The binder covers a stretch of β-sheet on the iron-sulfur cluster assembly protein CyaY from Ralstonia nicotianae, along with adjoining loops and a short piece of helix. The strands present tryptophan, isoleucine and alanine among polar side chains, and the loops carry several charges.

Target sequence: MPPLTESEFLALADAELGRIERTVERAADEVDADIEIGRVGNVLTLEFDDGSKIIINSQTPMQELWVAARAGGFHFRRNDGRWVDTRSGEELYVALSRYVSQQSEVDVTLVAD

Starting design, a 90-residue minibinder: MLKILKEIKNKEFKTEEEAIKALEELLEKLKELKEKVKNNKKAYLLTKDMIEFLEAGIEAVEGDEYFNARVKSVMSILIDAYKVIEEELQ

Folding the sequences together gives this model.
């Protein structure tokens, strides 16, 4: 696949951060979990009842999304219309489901629309 | 800089205050780095993103009973980003 331009990456990353926000809101409502979501620029923060957070941001020079969760720090890169962990190959929403479930202490399944 | 990042990542802080102090000191070093690399667009933008991420990370440490895990996850990201800066500045 041809590399993304900076403008294309920014648009896709911005859309993905919005999609994560909507997906988390929907999933949290379905299981009655309290997850506070904040967004400042390209940084999305999920805050859980115990005060812990997951931090997600886009990184334009690397064309990645960065995720810092209790489970660790992770990098996701776009591959064939999906974001995958650059080390494990795990799909973004599968990974986020695990991170969010750990910090909310409730099974939360994130399925992107 | 890489040595400092690794030392912070590997340290078990006894208190949130100790962890926050270490991260705030790192933040000042990144602001200095940002000025040093301002003539290299990629390094500058990456350093700027590291600063923003660290600022969010510092806020996240406060009140988090798992603050050592929080520090480790943030530092893992910053280490990877800094390695790219080093390559860019060779």

Every structure and change in binding described here is a computer prediction, not a laboratory measurement. Each mutant is made from the running best, initially the starting design, and all mutations are in the binder.

## Mutant 1: D49S

What does D49S do to affinity for the target?

Result: It raises predicted affinity. In binder helix 3, Asp49 only rests against target Gln59, whereas serine hydrogen-bonds to it. The new bond may help, as may removing a charge that is costly to shield from water. This mutant becomes the running best.

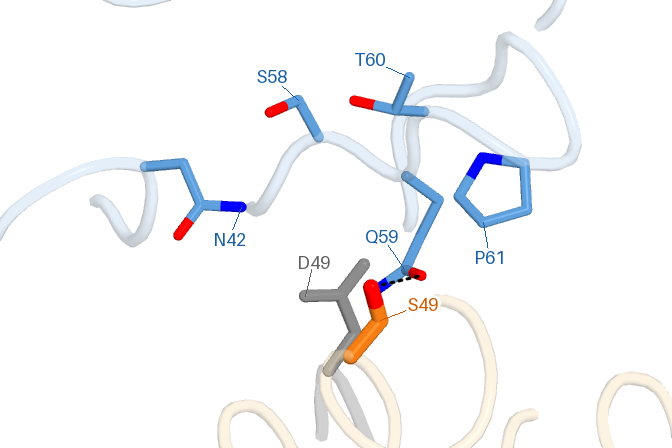
D49S near target Gln59, Thr60 and Pro61, with the old side chain gray, the new one orange and target residues blue. Only one of the repeated predictions is pictured each time, with dashes for its possible hydrogen bonds; a bond that most other predictions lack is treated as absent in the text.

## Mutant 2: S49D/S73A/I77V

Would S49D/S73A/I77V compromise the binder's hold on the target?

Result: Yes, the modelled hold weakens. Aspartate at 49 trades the bond to target Gln59 for one to the backbone of target Thr60. In helix 4, Ala73 still touches target Ala68 and Gly72 but lacks serine's bond to the backbone of target Ala69. The shorter Val77 keeps target Trp66 and Gly73 but loses Val67 and Ala68. Any of these could contribute, and none is kept.

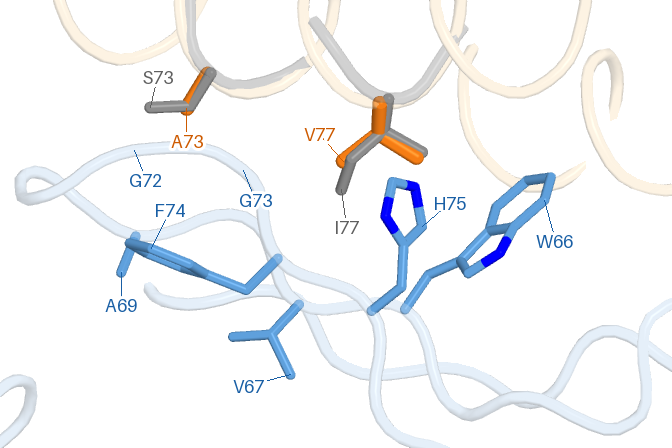
I77V and S73A beside target Trp66, Val67, Ala69 and Gly72.

## Mutant 3: D64N/R70F

Would ordering D64N/R70F give a better binder than the running best?

Result: Yes, a far better one is predicted. Binder Arg70, in helix 4, hydrogen-bonds to the target backbone at Lys53 and Ala68; phenylalanine instead lies against target Ile55 and Ala68. In the preceding loop, Asn64 keeps aspartate's contact with target Ser52 and adds Gly51. A ring plausibly suits the nonpolar patch, and a neutral amide may be easier to place near target Asp50, but their shares cannot be separated. Both are carried forward.

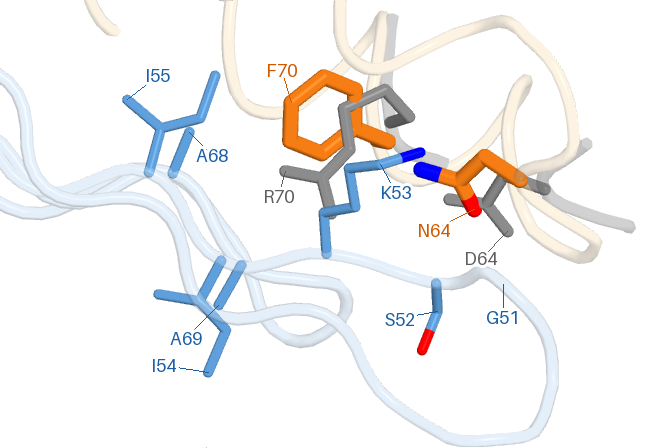
R70F and D64N with target Gly51, Ser52, Lys53, Ile55 and Ala68.

## Mutant 4: E12K/E52Q

Is E12K/E52Q likely to gain or lose affinity?

Result: Likely neither; computed affinity holds. Binder loop position 12 makes no lasting target contact with either side chain. At 52, in helix 3, glutamine hydrogen-bonds to target Asn42 just as glutamate does. The running best stays.

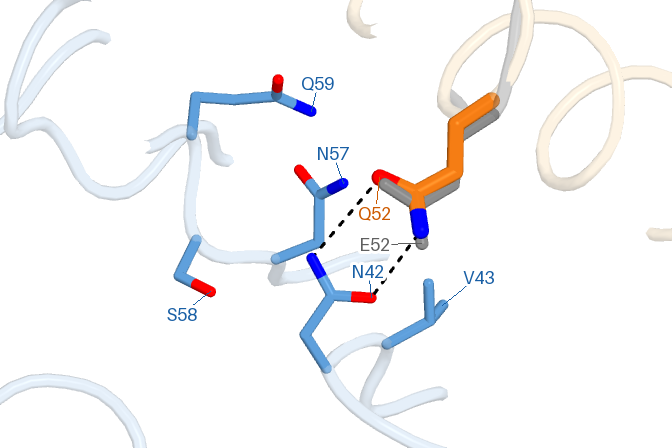
E52Q near target Asn42, Asn57 and Gln59.

## Mutant 5: E52Q

Claim: E52Q alone and the running best bind about equally. True or false?

Result: True, as modelled. Binder Gln52 keeps the bond to target Asn42, adds one to Asn57 and touches Val43. Other contacts shift, with binder Ala60 losing its backbone bond to target Lys53. The extra local contacts bring no net benefit, and the mutation is not adopted here.

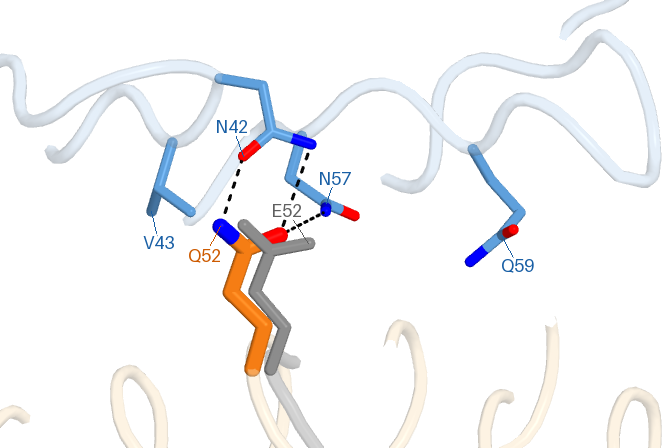
E52Q among target Asn42, Val43, Asn57 and Gln59.

## Mutant 6: N64S/Y66N

Is binding lower or higher after N64S/Y66N?

Result: Predicted binding is lower. In the binder loop, Ser64 replaces asparagine's packing against target Gly51 and Ser52 with a bond to the Gly51 backbone. Binder Tyr66 lies against target Asp50 and Arg70, whereas asparagine only grazes that arginine. Losing the broad ring is a plausible cause, though this pair alone cannot establish it. Both mutations are dropped.

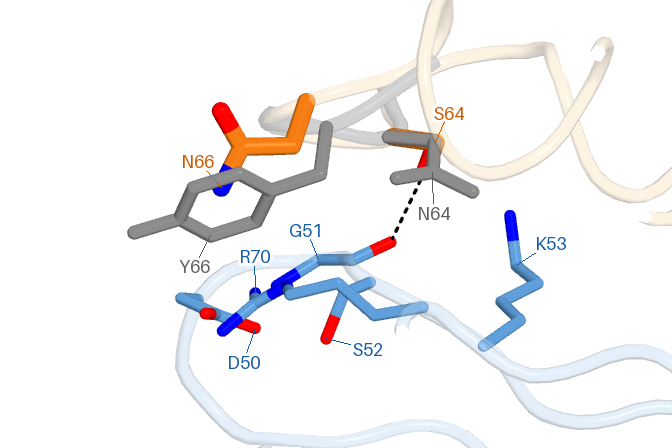
N64S and Y66N with target Asp50, Gly51, Ser52 and Arg70.

## Mutant 7: F53M

What does F53M do to affinity?

Result: It leaves predicted affinity about unchanged. Binder Phe53, in helix 3, covers target Ile55, Asn57, Trp66 and Ala68, and methionine reaches all but Asn57. A flexible nonpolar chain apparently substitutes adequately for the ring. The running best retains Phe53.

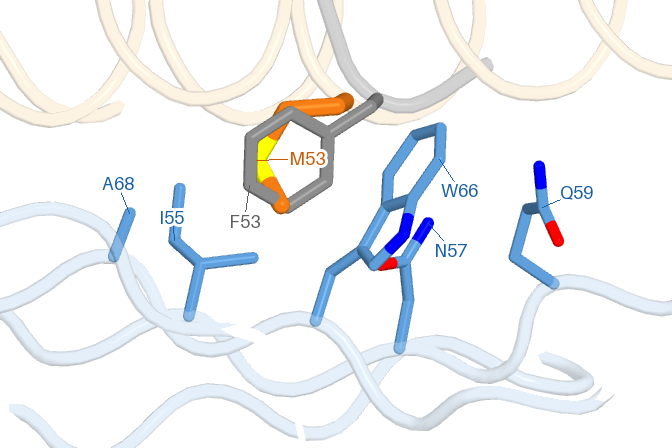
F53M over target Ile55, Asn57, Trp66 and Ala68.

## Mutant 8: N64S

Would N64S by itself loosen the binder's hold?

Result: Unlikely; the computed hold stays about the same. Asparagine's packing against target Gly51 and Ser52 gives way to faint contacts along target Asp50 to Lys53. This tolerance points to Y66N as the likelier source of the loss in mutant 6. Binder Asn64 stays.

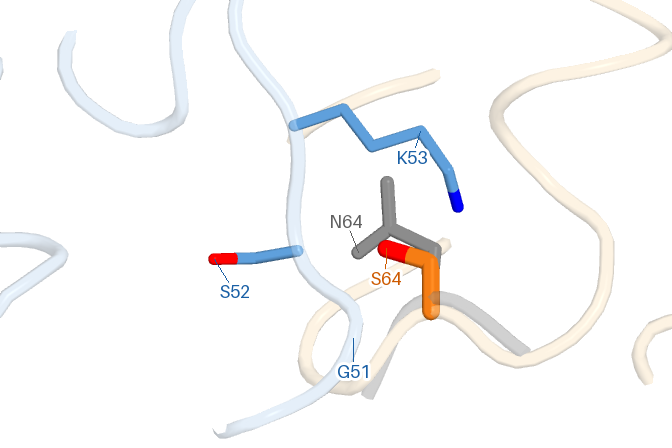
N64S beside target Gly51, Ser52 and Lys53.

## Mutant 9: E65K

Would choosing E65K give a better binder?

Result: Yes, a better binder is predicted. Glu65 in the binder loop places a negative charge against target Asp50. Lysine keeps the contact without the like-charge pairing. Relief of repulsion probably explains the gain, which comes despite neighboring binder residues losing contacts with target Gly51 and Asp50. E65K joins the running best.

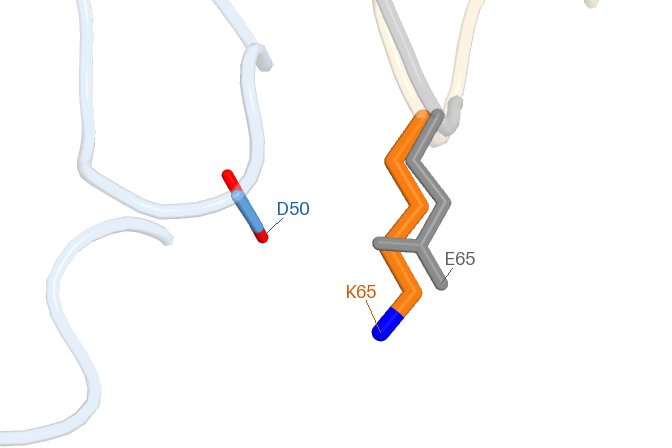
E65K next to target Asp50.

## Mutant 10: I4T/S49A/E52Q

Should I4T/S49A/E52Q be expected to gain or lose affinity?

Result: A slight gain is expected. Position 4, in helix 1, has no stable target contact before or after. Binder Ala49 lacks serine's hydroxyl but has a backbone hydrogen bond with target Gln59 and nestles against Gln59 and Trp66. Binder Glu52, which only brushes target Asn42 in the running best, becomes a glutamine bonded to target Asn42, Asn57 and Gln59. This amide network may help, but E52Q alone is neutral in mutant 5, so it cannot claim the credit. All three are carried forward.

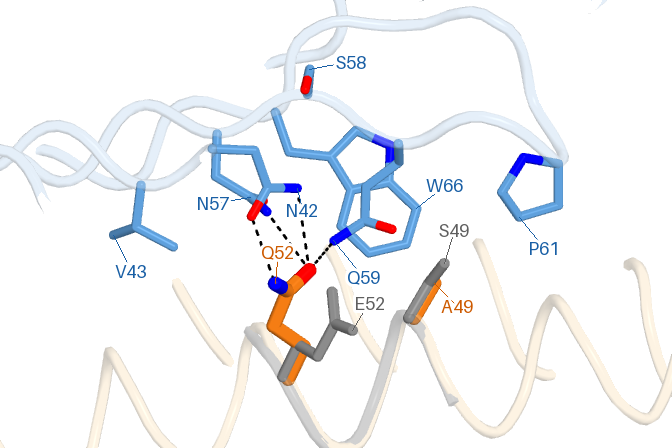
S49A and E52Q with target Asn42, Asn57, Gln59 and Trp66.

## Mutant 11: Q52L/K65H

Claim: Q52L/K65H binds about as well as the running best. True or false?

Result: False; it is predicted to bind worse. Binder Leu52 touches target Val43 but cannot make glutamine's bonds to target Asn42, Asn57 and Gln59, and binder Ala49 also loses packing. His65 stays against target Asp50, as lysine does, and adds a bond to its backbone. A nonpolar group among the target's amides seems the likelier problem, although neither mutation is isolated. Neither is kept.

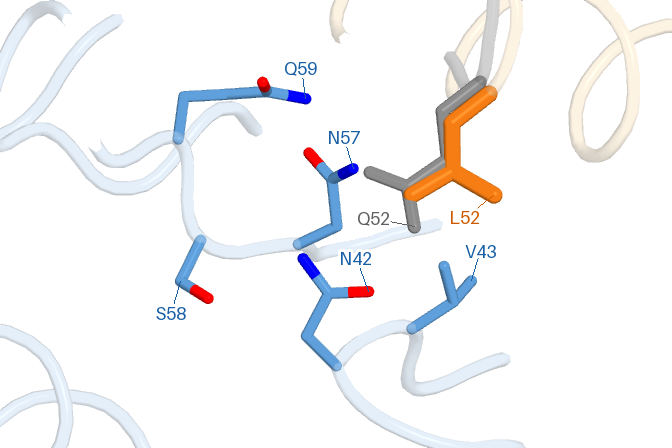
Q52L near target Asn42, Val43, Asn57 and Gln59.

## Mutant 12: K65Y

Does binding go down or up after K65Y?

Result: Neither; modelled binding is essentially the same. Tyrosine leans on target Asp50 as lysine does. Since a neutral residue serves equally, the benefit of E65K probably comes from removing the negative charge more than from adding a positive one. Binder Lys65 remains.

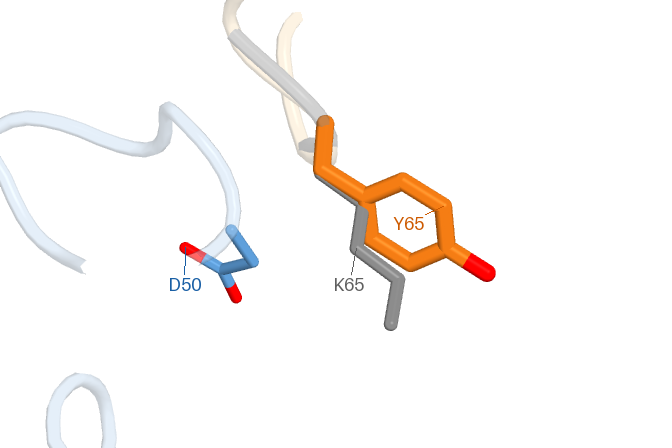
K65Y next to target Asp50.

## Mutant 13: A49Y/F53Q/N64Y

What happens to affinity with A49Y/F53Q/N64Y?

Result: Predicted affinity barely moves. Binder Tyr49 adds contact with target Pro61 but loses the backbone bond with Gln59. Binder Gln53 hydrogen-bonds to target Asn57 and keeps Trp66 while giving up Ala68. Binder Tyr64 extends beyond target Ser52 to bond with the target's Lys53 backbone and Gln103. Gains and losses may cancel, or each may be small. The running best is unchanged.

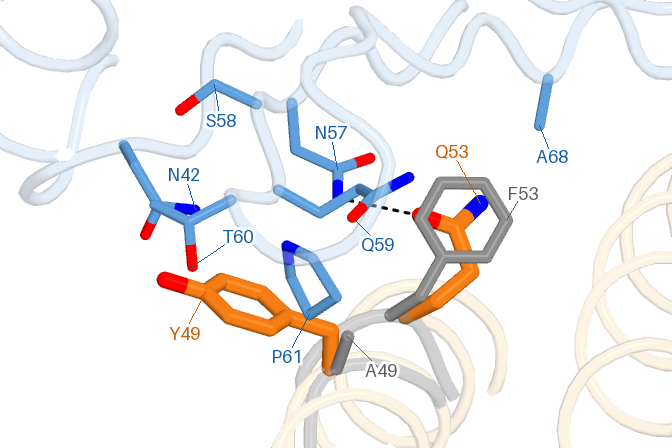
A49Y and F53Q with target Asn57, Gln59, Pro61 and Ala68.

## Mutant 14: A60Y/Y66L

Would A60Y/Y66L compromise the hold on the target?

Result: Yes, the predicted loss is large. Binder Ala60, in helix 3, sits against target Lys53 and Ile55; tyrosine keeps both and reaches Thr45. Binder Leu66 touches target Ser52 and Arg70 but lacks tyrosine's hydrogen bond to that arginine. Farther away, binder Leu46 and Ala49 lose contact with target Trp66. Bulk at 60 may displace the helix, and losing Tyr66 echoes mutant 6, but either could dominate. Both are discarded.

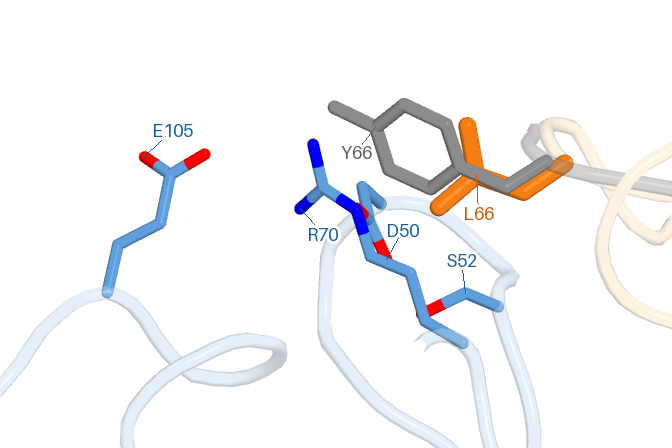
Y66L among target Asp50, Ser52, Arg70 and Glu105.

## The best design and what the target favors

Mutant 10 is the overall best. It carries I4T/D49A/E52Q/D64N/E65K/R70F and is predicted to bind far better than the start, with a confidently modelled interface.

Final sequence: MLKTLKEIKNKEFKTEEEAIKALEELLEKLKELKEKVKNNKKAYLLTKAMIQFLEAGIEAVEGNKYFNAFVKSVMSILIDAYKVIEEELQ

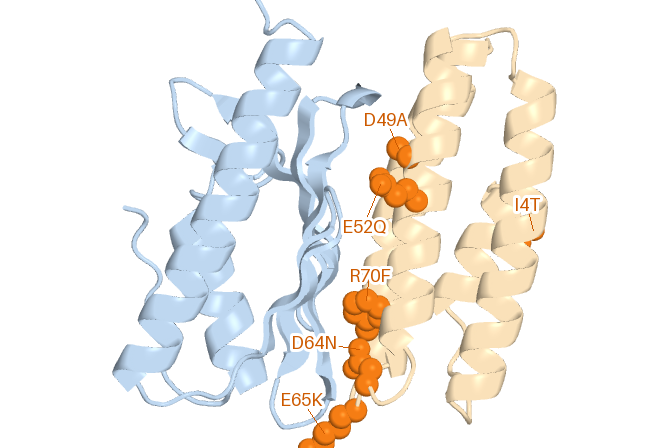
The final complex, with the target pale blue, the binder pale orange and side chains that differ from the start as orange spheres.

The predictions favor largely nonpolar cover over target Ile55, Trp66 and Ala68, supplied by binder Leu46, Phe53, Ala56, Ala60, Phe70, Ile77 and Ala81. Phe70 arrives with Asn64 in the largest gain, and methionine can stand in at 53. Around this core they favor an uncharged residue at 49, a hydrogen-bonding one at 52, lysine or tyrosine at 65, and tyrosine at 66 against target Arg70; position 64 accepts asparagine or serine. Binder Ser73 bonds to the target backbone, and Asp80, never varied, pairs with target His75 and Arg87.

The predictions argue against aspartate at binder position 49 and glutamate at 65. On the weaker evidence of combined mutations, they also discourage leucine at 52, bulk at 60, replacing Tyr66, and trimming Ser73 and Ile77.